The starting design is an antibody Fv modelled against the HTH TFE/IIEalpha-type domain of transcription factor E from Methanobrevibacter smithii, lying across the target's helices and adjoining strands.

Target: DDPLVKSLLTNVVEDESNLPIVQALIDGVETDEAIAEKTEIKLNIVRKILYKLYDMGLATYKRSKDPETQWFTYSWKFEEQEVI

Starting design: VH: QVQLQQSGPRLVRPSQTLSLTCAISGDSISSSLSLWSWIRQSPSRGLEWLGRTNPNLPGNNKYAVSVESRITVNPDTSRNQFTLQLNSVTPEDTALYYCARIPAGFPPIGVFDYWGQGTLVTVSS VL: QSALTQPASVSGSPGQSITISCTGTSSNDIGNKAVHWYQQHPDKAPKVLLYEDNSRSSGVSSRFSGSKSGNTASLTISGLQAEDQADYHCQSRAFNQVAVFGGGTKLTVL

This is the structural model for those sequences.
Amino acid sequence: DDPLVKSLLTNVVEDESNLPIVQALIDGVETDEAIAEKTEIKLNIVRKILYKLYDMGLATYKRSKDPETQWFTYSWKFEEQEVI
Amino acid sequence: QVQLQQSGPRLVRPSQTLSLTCAISGDSISSSLSLWSWIRQSPSRGLEWLGRTNPNLPGNNKYAVSVESRITVNPDTSRNQFTLQLNSVTPEDTALYYCARIPAGFPPIGVFDYWGQGTLVTVSS
Amino acid sequence: QSALTQPASVSGSPGQSITISCTGTSSNDIGNKAVHWYQQHPDKAPKVLLYEDNSRSSGVSSRFSGSKSGNTASLTISGLQAEDQADYHCQSRAFNQVAVFGGGTKLTVL
Repeated sequence: DDPLVKSLLTNVVEDESNLPIVQALIDGVETDEAIAEKTEIKLNIVRKILYKLYDMGLATYKRSKDPETQWFTYSWKFEEQEVI
Repeated sequence: QVQLQQSGPRLVRPSQTLSLTCAISGDSISSSLSLWSWIRQSPSRGLEWLGRTNPNLPGNNKYAVSVESRITVNPDTSRNQFTLQLNSVTPEDTALYYCARIPAGFPPIGVFDYWGQGTLVTVSS
Repeated sequence: QSALTQPASVSGSPGQSITISCTGTSSNDIGNKAVHWYQQHPDKAPKVLLYEDNSRSSGVSSRFSGSKSGNTASLTISGLQAEDQADYHCQSRAFNQVAVFGGGTKLTVL
């Protein structure tokens, strides 16, 4: 929404076509698979962008265990205040 | 098998720059998507992460707050190695210094799977 | 300045089980983060023992196991052997820190 923030994010995600990944994350879509499904962007691209956002401090994740399956899941969120 | 081989001087005078090199074999610094770190160990502080370089995402080096004003970690892809420079050292920088690899993976879990042999650096007059 | 708290030392006799704890702080809760464990023998670099709380690194005996409950991770060594005498370090991440380590635990095999 802020033009300067949008310009920064476009630079980070490498291409305007990847900005929906960030929007999905801001909207509370928490998993890489759900982001890929909602955006129709390939999972490997979603993961690359999430990794880059994480490395820059713009996203983080939490790890939790599904009590039924005993598998770990990773919930992502956008970190606006970590832009430094 | 990945190996990290360290080199550099073992004695550094106060106020000088500590410089160490970590040469990598069995892996490529630029093509592996791994991250490359320096860690030090002292009796008073234990293991202390210092900094990390990501040769595949330029501009995204990360440094510990305790040293961020004095530290530089640089990849050297042509020699398949990376370096540590720590400026303005004091005797409190005396420690055993290690280089280490963080393997590629999603999500990034941040484990150090291969370590160099260690270099004891003494900062003393 | 350890962000993770470990006991300074533990001891056990051969054949016993021992547990080494690693606790985060209120500002660095490790319950939602991966915790890794390293074994370090004298004059050697640390070696990864467990990663992601409870996964064993290649070649690590099943006598080493990990668990985590709330803000505390645990390394358990069963069937203690003389060669287990070493320092043990836990590690996770923290806000704006790629890695933070516990203070280390010296294990003595009696």

All structures and outcomes are inferred from structure prediction, not measured. Numbering is sequential along each chain; binder residues are marked heavy or light, and unmarked residues are the target's.

CDR-H3 sits centrally: heavy Phe106 lies against Asp32, Arg47, Leu50, Tyr51 and Trp76, while heavy Pro107 and heavy Pro108 rest among target tyrosines. On one side, heavy Arg52 forms a salt bridge with helical Asp55. On the other, light Glu52 and light Asp53 pair with Arg63 on a strand.

## Mutant 1: CDR-H1, L1 and L3

Together, heavy L33F, light K33Y and light F95R are predicted to improve affinity greatly. Light Phe95 only packed against Glu82; arginine adds a salt bridge and a backbone hydrogen bond there, and reaches Gly57. Light Tyr33 lies against Tyr54 and Thr60, whereas lysine grazed the like-charged Arg63. Heavy Phe33 finds no steady partner. The pose shifts and light Asp53 loses Arg63. The light replacements look responsible, though neither is isolated, and all three carry forward.

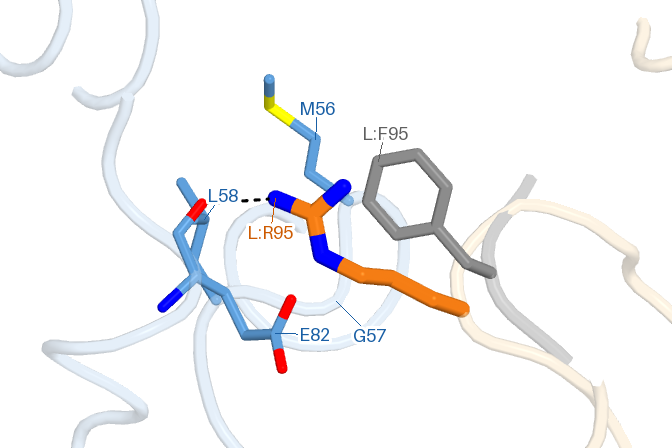
Light F95R near Gly57 and Glu82, with the old side chain gray and overlaid on the new pose, the new one orange and target residues blue. The close-ups each come from a single predicted structure, whose polar contacts are dashed; the text follows the consensus of the predictions, so the two can differ.

## Mutant 2: CDR-H3, L1 and L3

Placed in the best design so far, heavy P107Y, light N32T and light R95Q shift predicted binding sharply for the worse. No reliable pose emerges. Heavy Pro107 had fitted against Tyr61, Tyr74 and Trp76, where tyrosine may be too bulky, and glutamine lacks the charge that paired with Glu82.

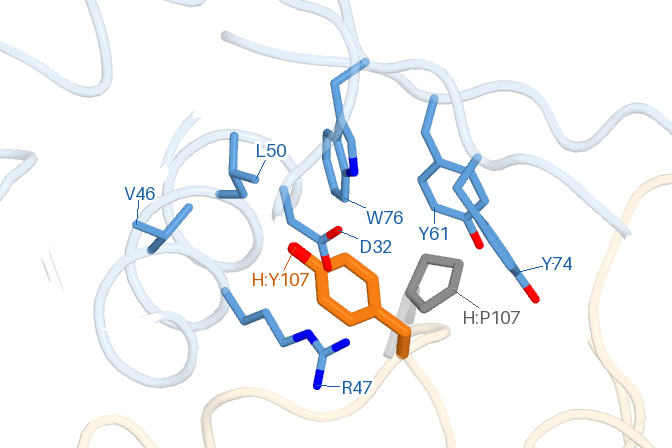
Heavy P107Y with Tyr61, Tyr74 and Trp76.

## Mutant 3: CDR-L1 and L3

With light N32D, light R93L and light R95F, the binder is expected to hold the target far less firmly. In a shifted pose, light Asp32 gains a salt bridge to Lys62. But leucine cannot keep light Arg93's hydrogen bond to the Tyr54 backbone, and phenylalanine loses Glu82. These losses apparently outweigh the gain.

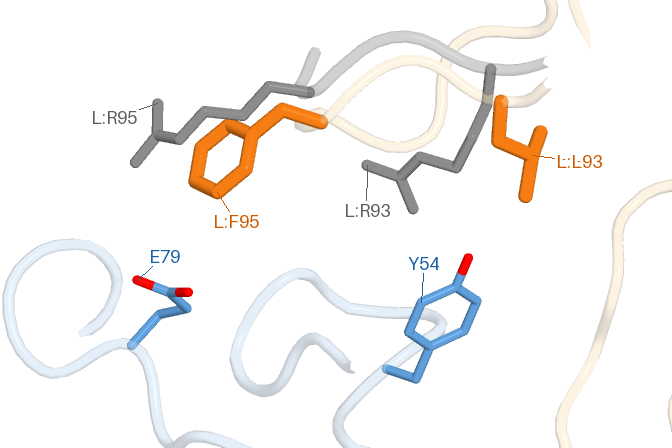
Light R95F and light R93L with Tyr54 and Glu79.

## Mutant 4: CDR-H2

Heavy P58G and heavy G59L slightly improve computed affinity. Neither position had a steady contact. Now heavy Leu59 covers Tyr51, Lys52 and Asp55, and heavy Leu57 also reaches Tyr51. Leucine plausibly buries more of the helix face, while glycine may let the loop adjust. Both are kept.

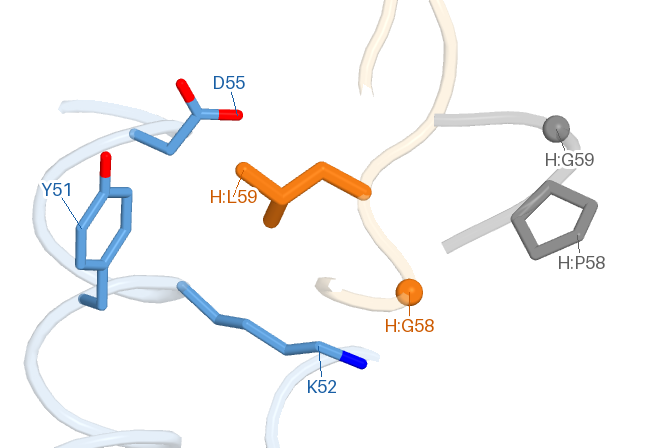
Heavy G59L and heavy P58G with Tyr51, Lys52 and Asp55.

## Mutant 5: an aspartate and two prolines

Heavy S32D (CDR-H1), light A34P (CDR-L1) and light V98P (CDR-L3) leave predicted binding about where it was. Only light Pro34 reaches the target, brushing Tyr54 and Tyr61. Contacts gained by heavy Phe33 may offset losses elsewhere. The replacements are not kept.

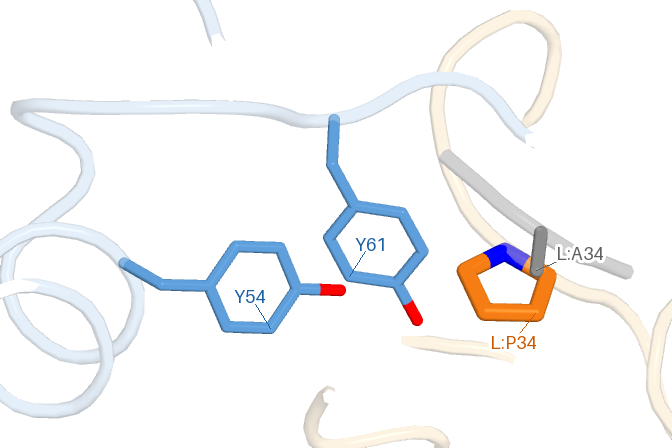
Light A34P with Tyr54 and Tyr61.

## Mutant 6: along CDR-H3

With heavy P107E, heavy P108M and heavy I109M, the modelled hold is far weaker and the pose uncertain. Heavy Pro108 had nestled against Tyr51, Tyr54 and Trp76, its backbone hydrogen-bonded to Tyr61. Proline rings suit aromatic faces and stiffen a loop, so flexible replacements probably sacrifice both fit and shape.

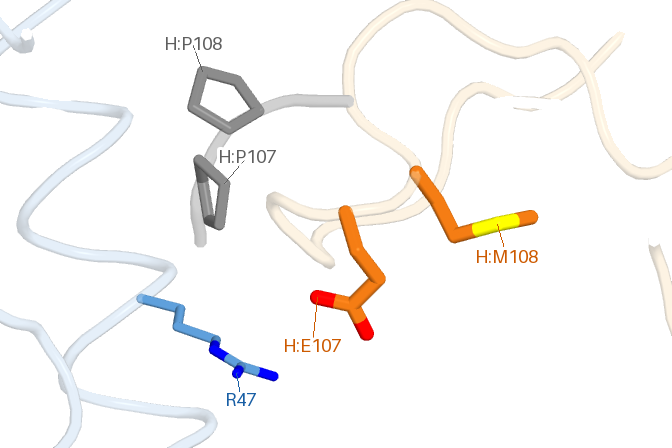
Heavy P108M and heavy P107E with Arg47.

## Mutant 7: CDR-H2 and L3

Heavy P55V, heavy N56S and light R95S weaken predicted affinity. The heavy positions have no steady contact before or after. Serine, short and neutral, gives up Gly57 and the Glu82 salt bridge, the likeliest cause, though light Tyr33 also loses its packing.

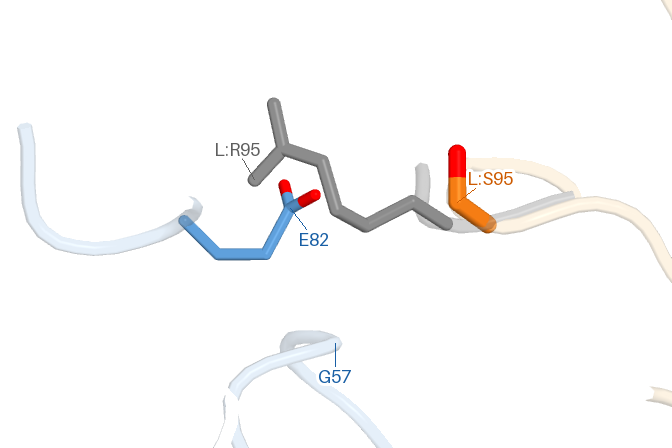
Light R95S with Gly57 and Glu82.

## Mutant 8: a glutamate and a tyrosine

Light G31E (CDR-L1) and light R95Y shift computed binding very unfavorably. Light Gly31's backbone hydrogen bond to Lys62 disappears, and tyrosine merely skims Gln81 instead of pairing with Glu82. The pose moves, and new CDR-H2 contacts do not seem to compensate.

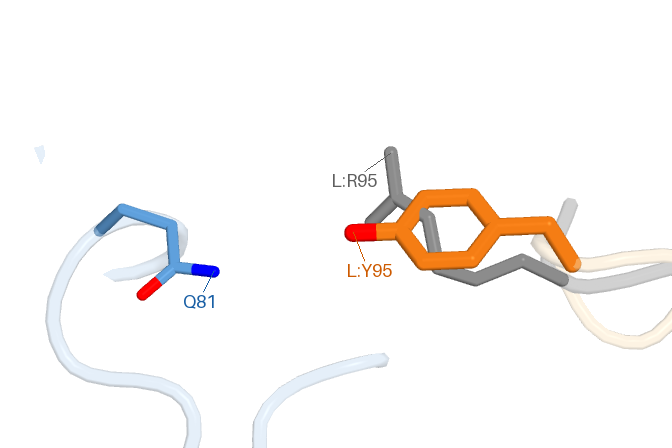
Light R95Y with Gln81.

## Mutant 9: all three light loops

With light N32W, light N54D and light R93I, the binder is predicted to grip much less firmly. Tryptophan settles against Lys62 and Ser64 in an altered pose. However, light Asn54's hydrogen bond to Arg63 goes, and isoleucine trades the Tyr54 backbone bond for contact with Tyr61. Added packing seems a poor substitute for those polar links.

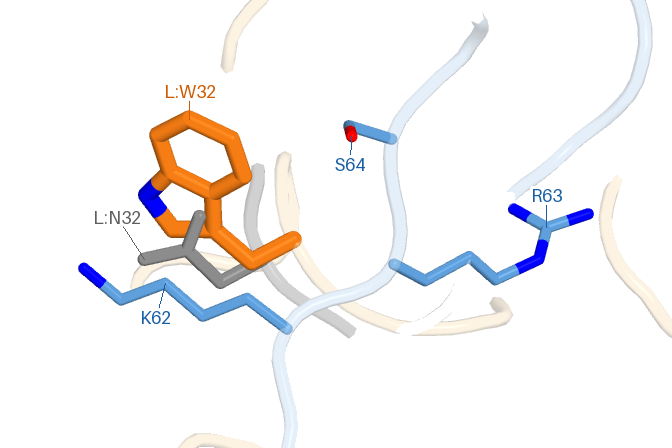
Light N32W with Lys62, Arg63 and Ser64.

## Mutant 10: CDR-H2, H3 and L3

Heavy G58Q, heavy I109V and light R95G greatly reduce expected affinity. Valine grazes Tyr61 as isoleucine did, but glycine has no side chain to offer Glu82. Heavy Leu59 also leaves Tyr51 and Asp55, so both flanks may contribute.

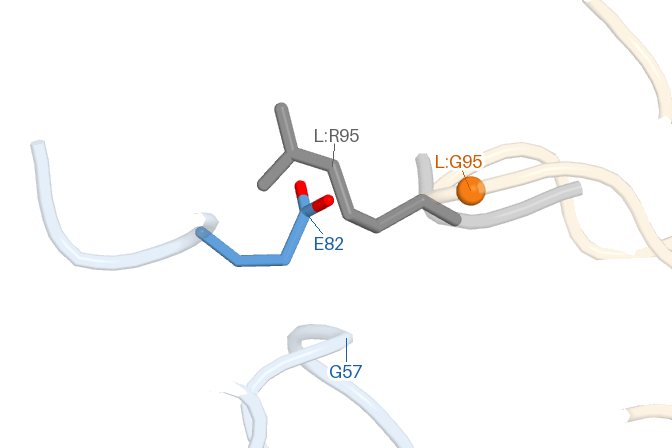
Light R95G with Gly57 and Glu82.

## Mutant 11: CDR-H2, L2 and L3

In the best design so far, heavy G58Q, light N54D and light R95N make predicted binding far worse. Light Asp54 forms a salt bridge with Arg63 this time, and light Asn95 hydrogen-bonds to Glu82. A neutral bond apparently cannot replace arginine's charge pair, although heavy-chain contacts with Asp55 are lost too.

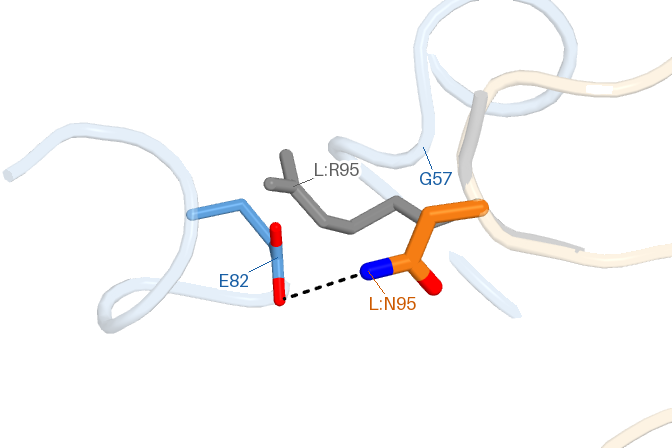
Light R95N with Gly57 and Glu82.

## Mutant 12: charges in CDR-H2 and H3

With heavy L59R and heavy P107D, the computed hold is much weaker, and no pose can be trusted. Both replacements put charge where nonpolar side chains lay against target tyrosines, and burying it is probably costly.

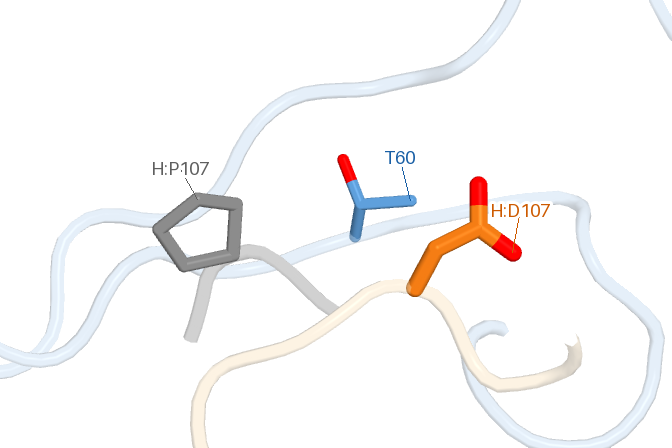
Heavy P107D with Thr60.

## Mutant 13: two polar residues and an aromatic

Heavy L59N, heavy G105D (CDR-H3) and light R95F are predicted to weaken affinity greatly. Asparagine abandons leucine's helix contacts, while aspartate, like glycine, only brushes Tyr51. Phenylalanine lies against Met56, Gly57, Leu58 and Glu82 but cannot form the salt bridge, suggesting that packing alone is insufficient there.

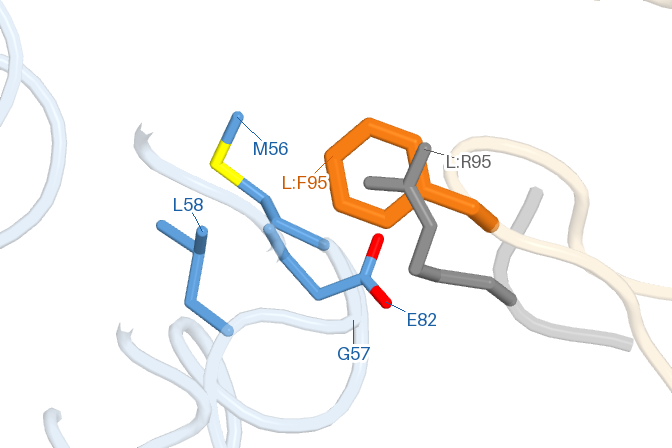
Light R95F with Met56, Gly57, Leu58 and Glu82.

## Mutant 14: the CDR-H3 prolines

Heavy P107V and heavy P108Y shift modelled binding steeply downward and leave the pose unresolved. Only the prolines change, and neither replacement is charged. The aromatic patch therefore seems to need the pair's compact shape or backbone constraint, beyond simple hydrophobicity.

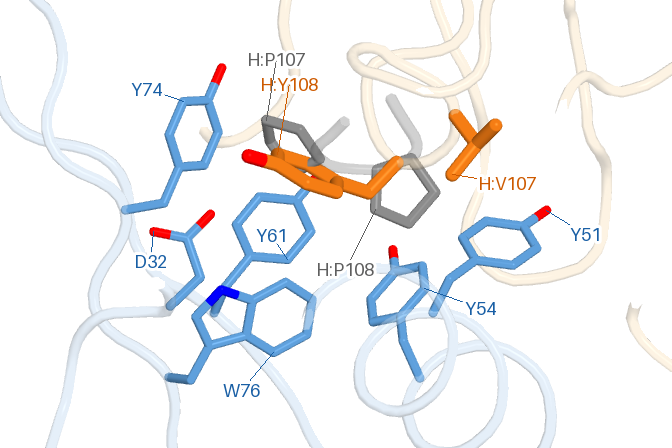
Heavy P108Y and heavy P107V with Tyr51, Tyr54, Tyr61, Tyr74 and Trp76.

## Mutant 15: CDR-H1, H3 and L3

With heavy S32D, heavy F112L and light V98P, the binder is expected to hold slightly less firmly. None steadily touches the target before or after, so direct contacts do not explain this. The effect may be indirect: light Tyr33 loses Thr60, and light Arg93 moves its hydrogen bond from the backbone of Tyr54 to that of Asp55.

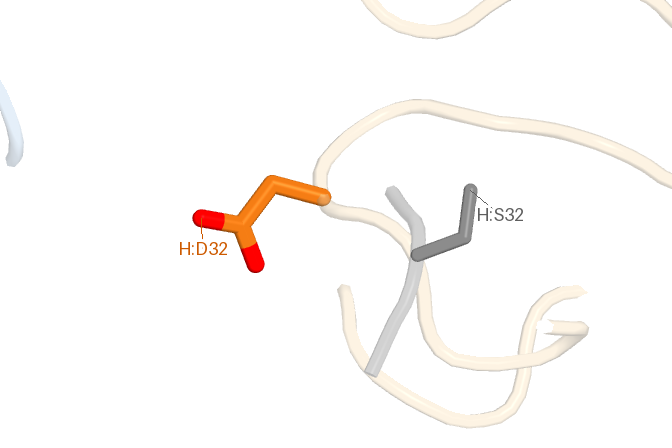
Heavy S32D, with no target residue near enough to draw.

## Mutant 16: CDR-H2, L1 and L2

Heavy P55V, light A34P and light N54D slightly improve predicted affinity. Aspartate turns light Asn54's hydrogen bond with Arg63 into a salt bridge, light Pro34 skims Tyr54 and Tyr61, and heavy Val55 has no steady contact. The charge pair is a plausible but unisolated cause; the earlier mutants carrying it each also removed a CDR-L3 arginine. All three replacements carry forward.

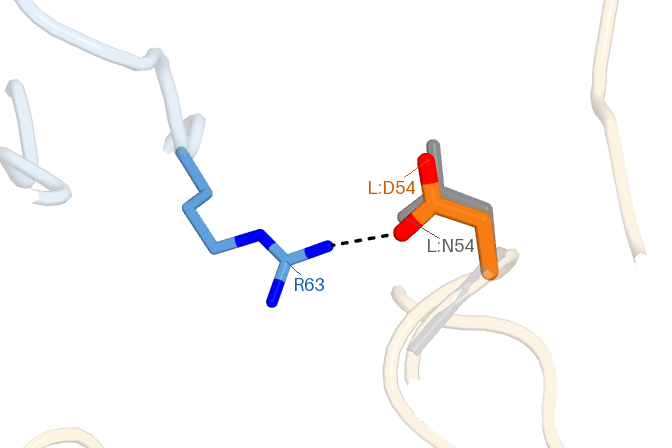
Light N54D with Arg63.

## Mutant 17: aspartate and methionine in CDR-H3

Heavy F106D and heavy P108M, placed in the best design so far, make computed binding far poorer. Aspartate loses all the ring's packing against Asp32, Arg47, Leu50 and Trp76, and Asp32 may repel it. Methionine retains Tyr51, Trp76 and the backbone bond to Tyr61, but neighbouring heavy Pro107 comes away from Tyr61 and Tyr74.

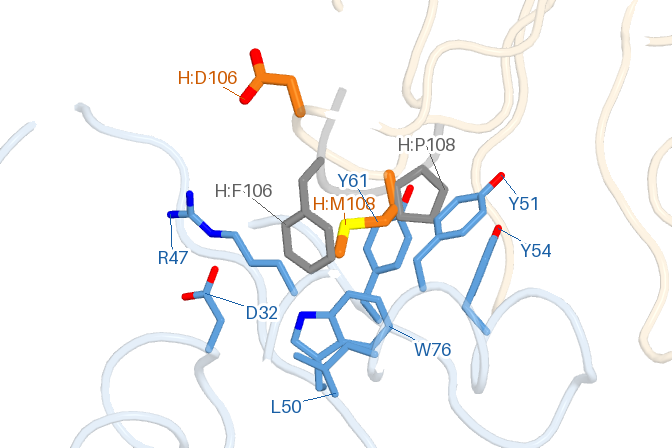
Heavy P108M and heavy F106D with Asp32, Arg47, Leu50, Tyr51, Tyr61 and Trp76.

## What this target wants

The best design overall is mutant 16, combining heavy L33F, P55V, P58G and G59L with light K33Y, A34P, N54D and F95R. It is predicted to bind far better than the start, with moderate confidence in the modelled interface.

Final design: VH: QVQLQQSGPRLVRPSQTLSLTCAISGDSISSSFSLWSWIRQSPSRGLEWLGRTNVNLGLNNKYAVSVESRITVNPDTSRNQFTLQLNSVTPEDTALYYCARIPAGFPPIGVFDYWGQGTLVTVSS VL: QSALTQPASVSGSPGQSITISCTGTSSNDIGNYPVHWYQQHPDKAPKVLLYEDDSRSSGVSSRFSGSKSGNTASLTISGLQAEDQADYHCQSRARNQVAVFGGGTKLTVL

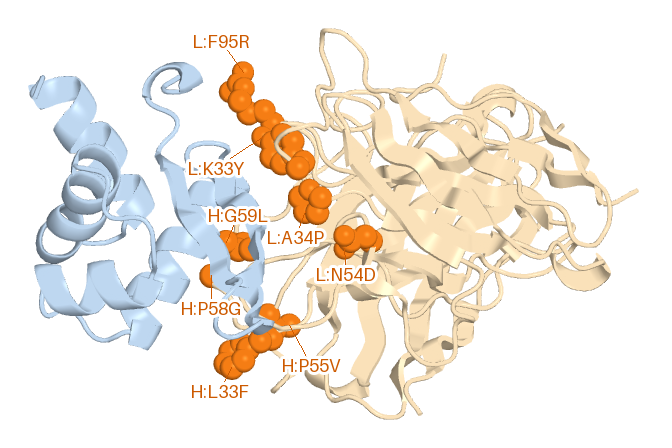
The final complex, target pale blue and binder pale orange, with side chains that differ from the start as orange spheres.

The predictions favor a rigid, nonpolar CDR-H3 against the target's aromatic patch: heavy Phe106 followed by heavy Pro107 and heavy Pro108. Heavy Leu59 on the Tyr51 helix and light Tyr33 on Tyr54 and Thr60 extend that packing.

Around this core they favor complementary polar groups: light Arg95 for Glu82, heavy Arg52 for Asp55, light Glu52 and light Asp54 for Arg63, and light Arg93 for the Tyr54 backbone.

They disfavor replacing the CDR-H3 prolines, putting charge into the nonpolar contacts, or making light Arg93 aliphatic. Every mutant that removes light Arg95 also fares worse, whether the substitute is small, polar or aromatic. Because replacements always come in groups, these recurring patterns deserve more weight than the credit given to any single residue.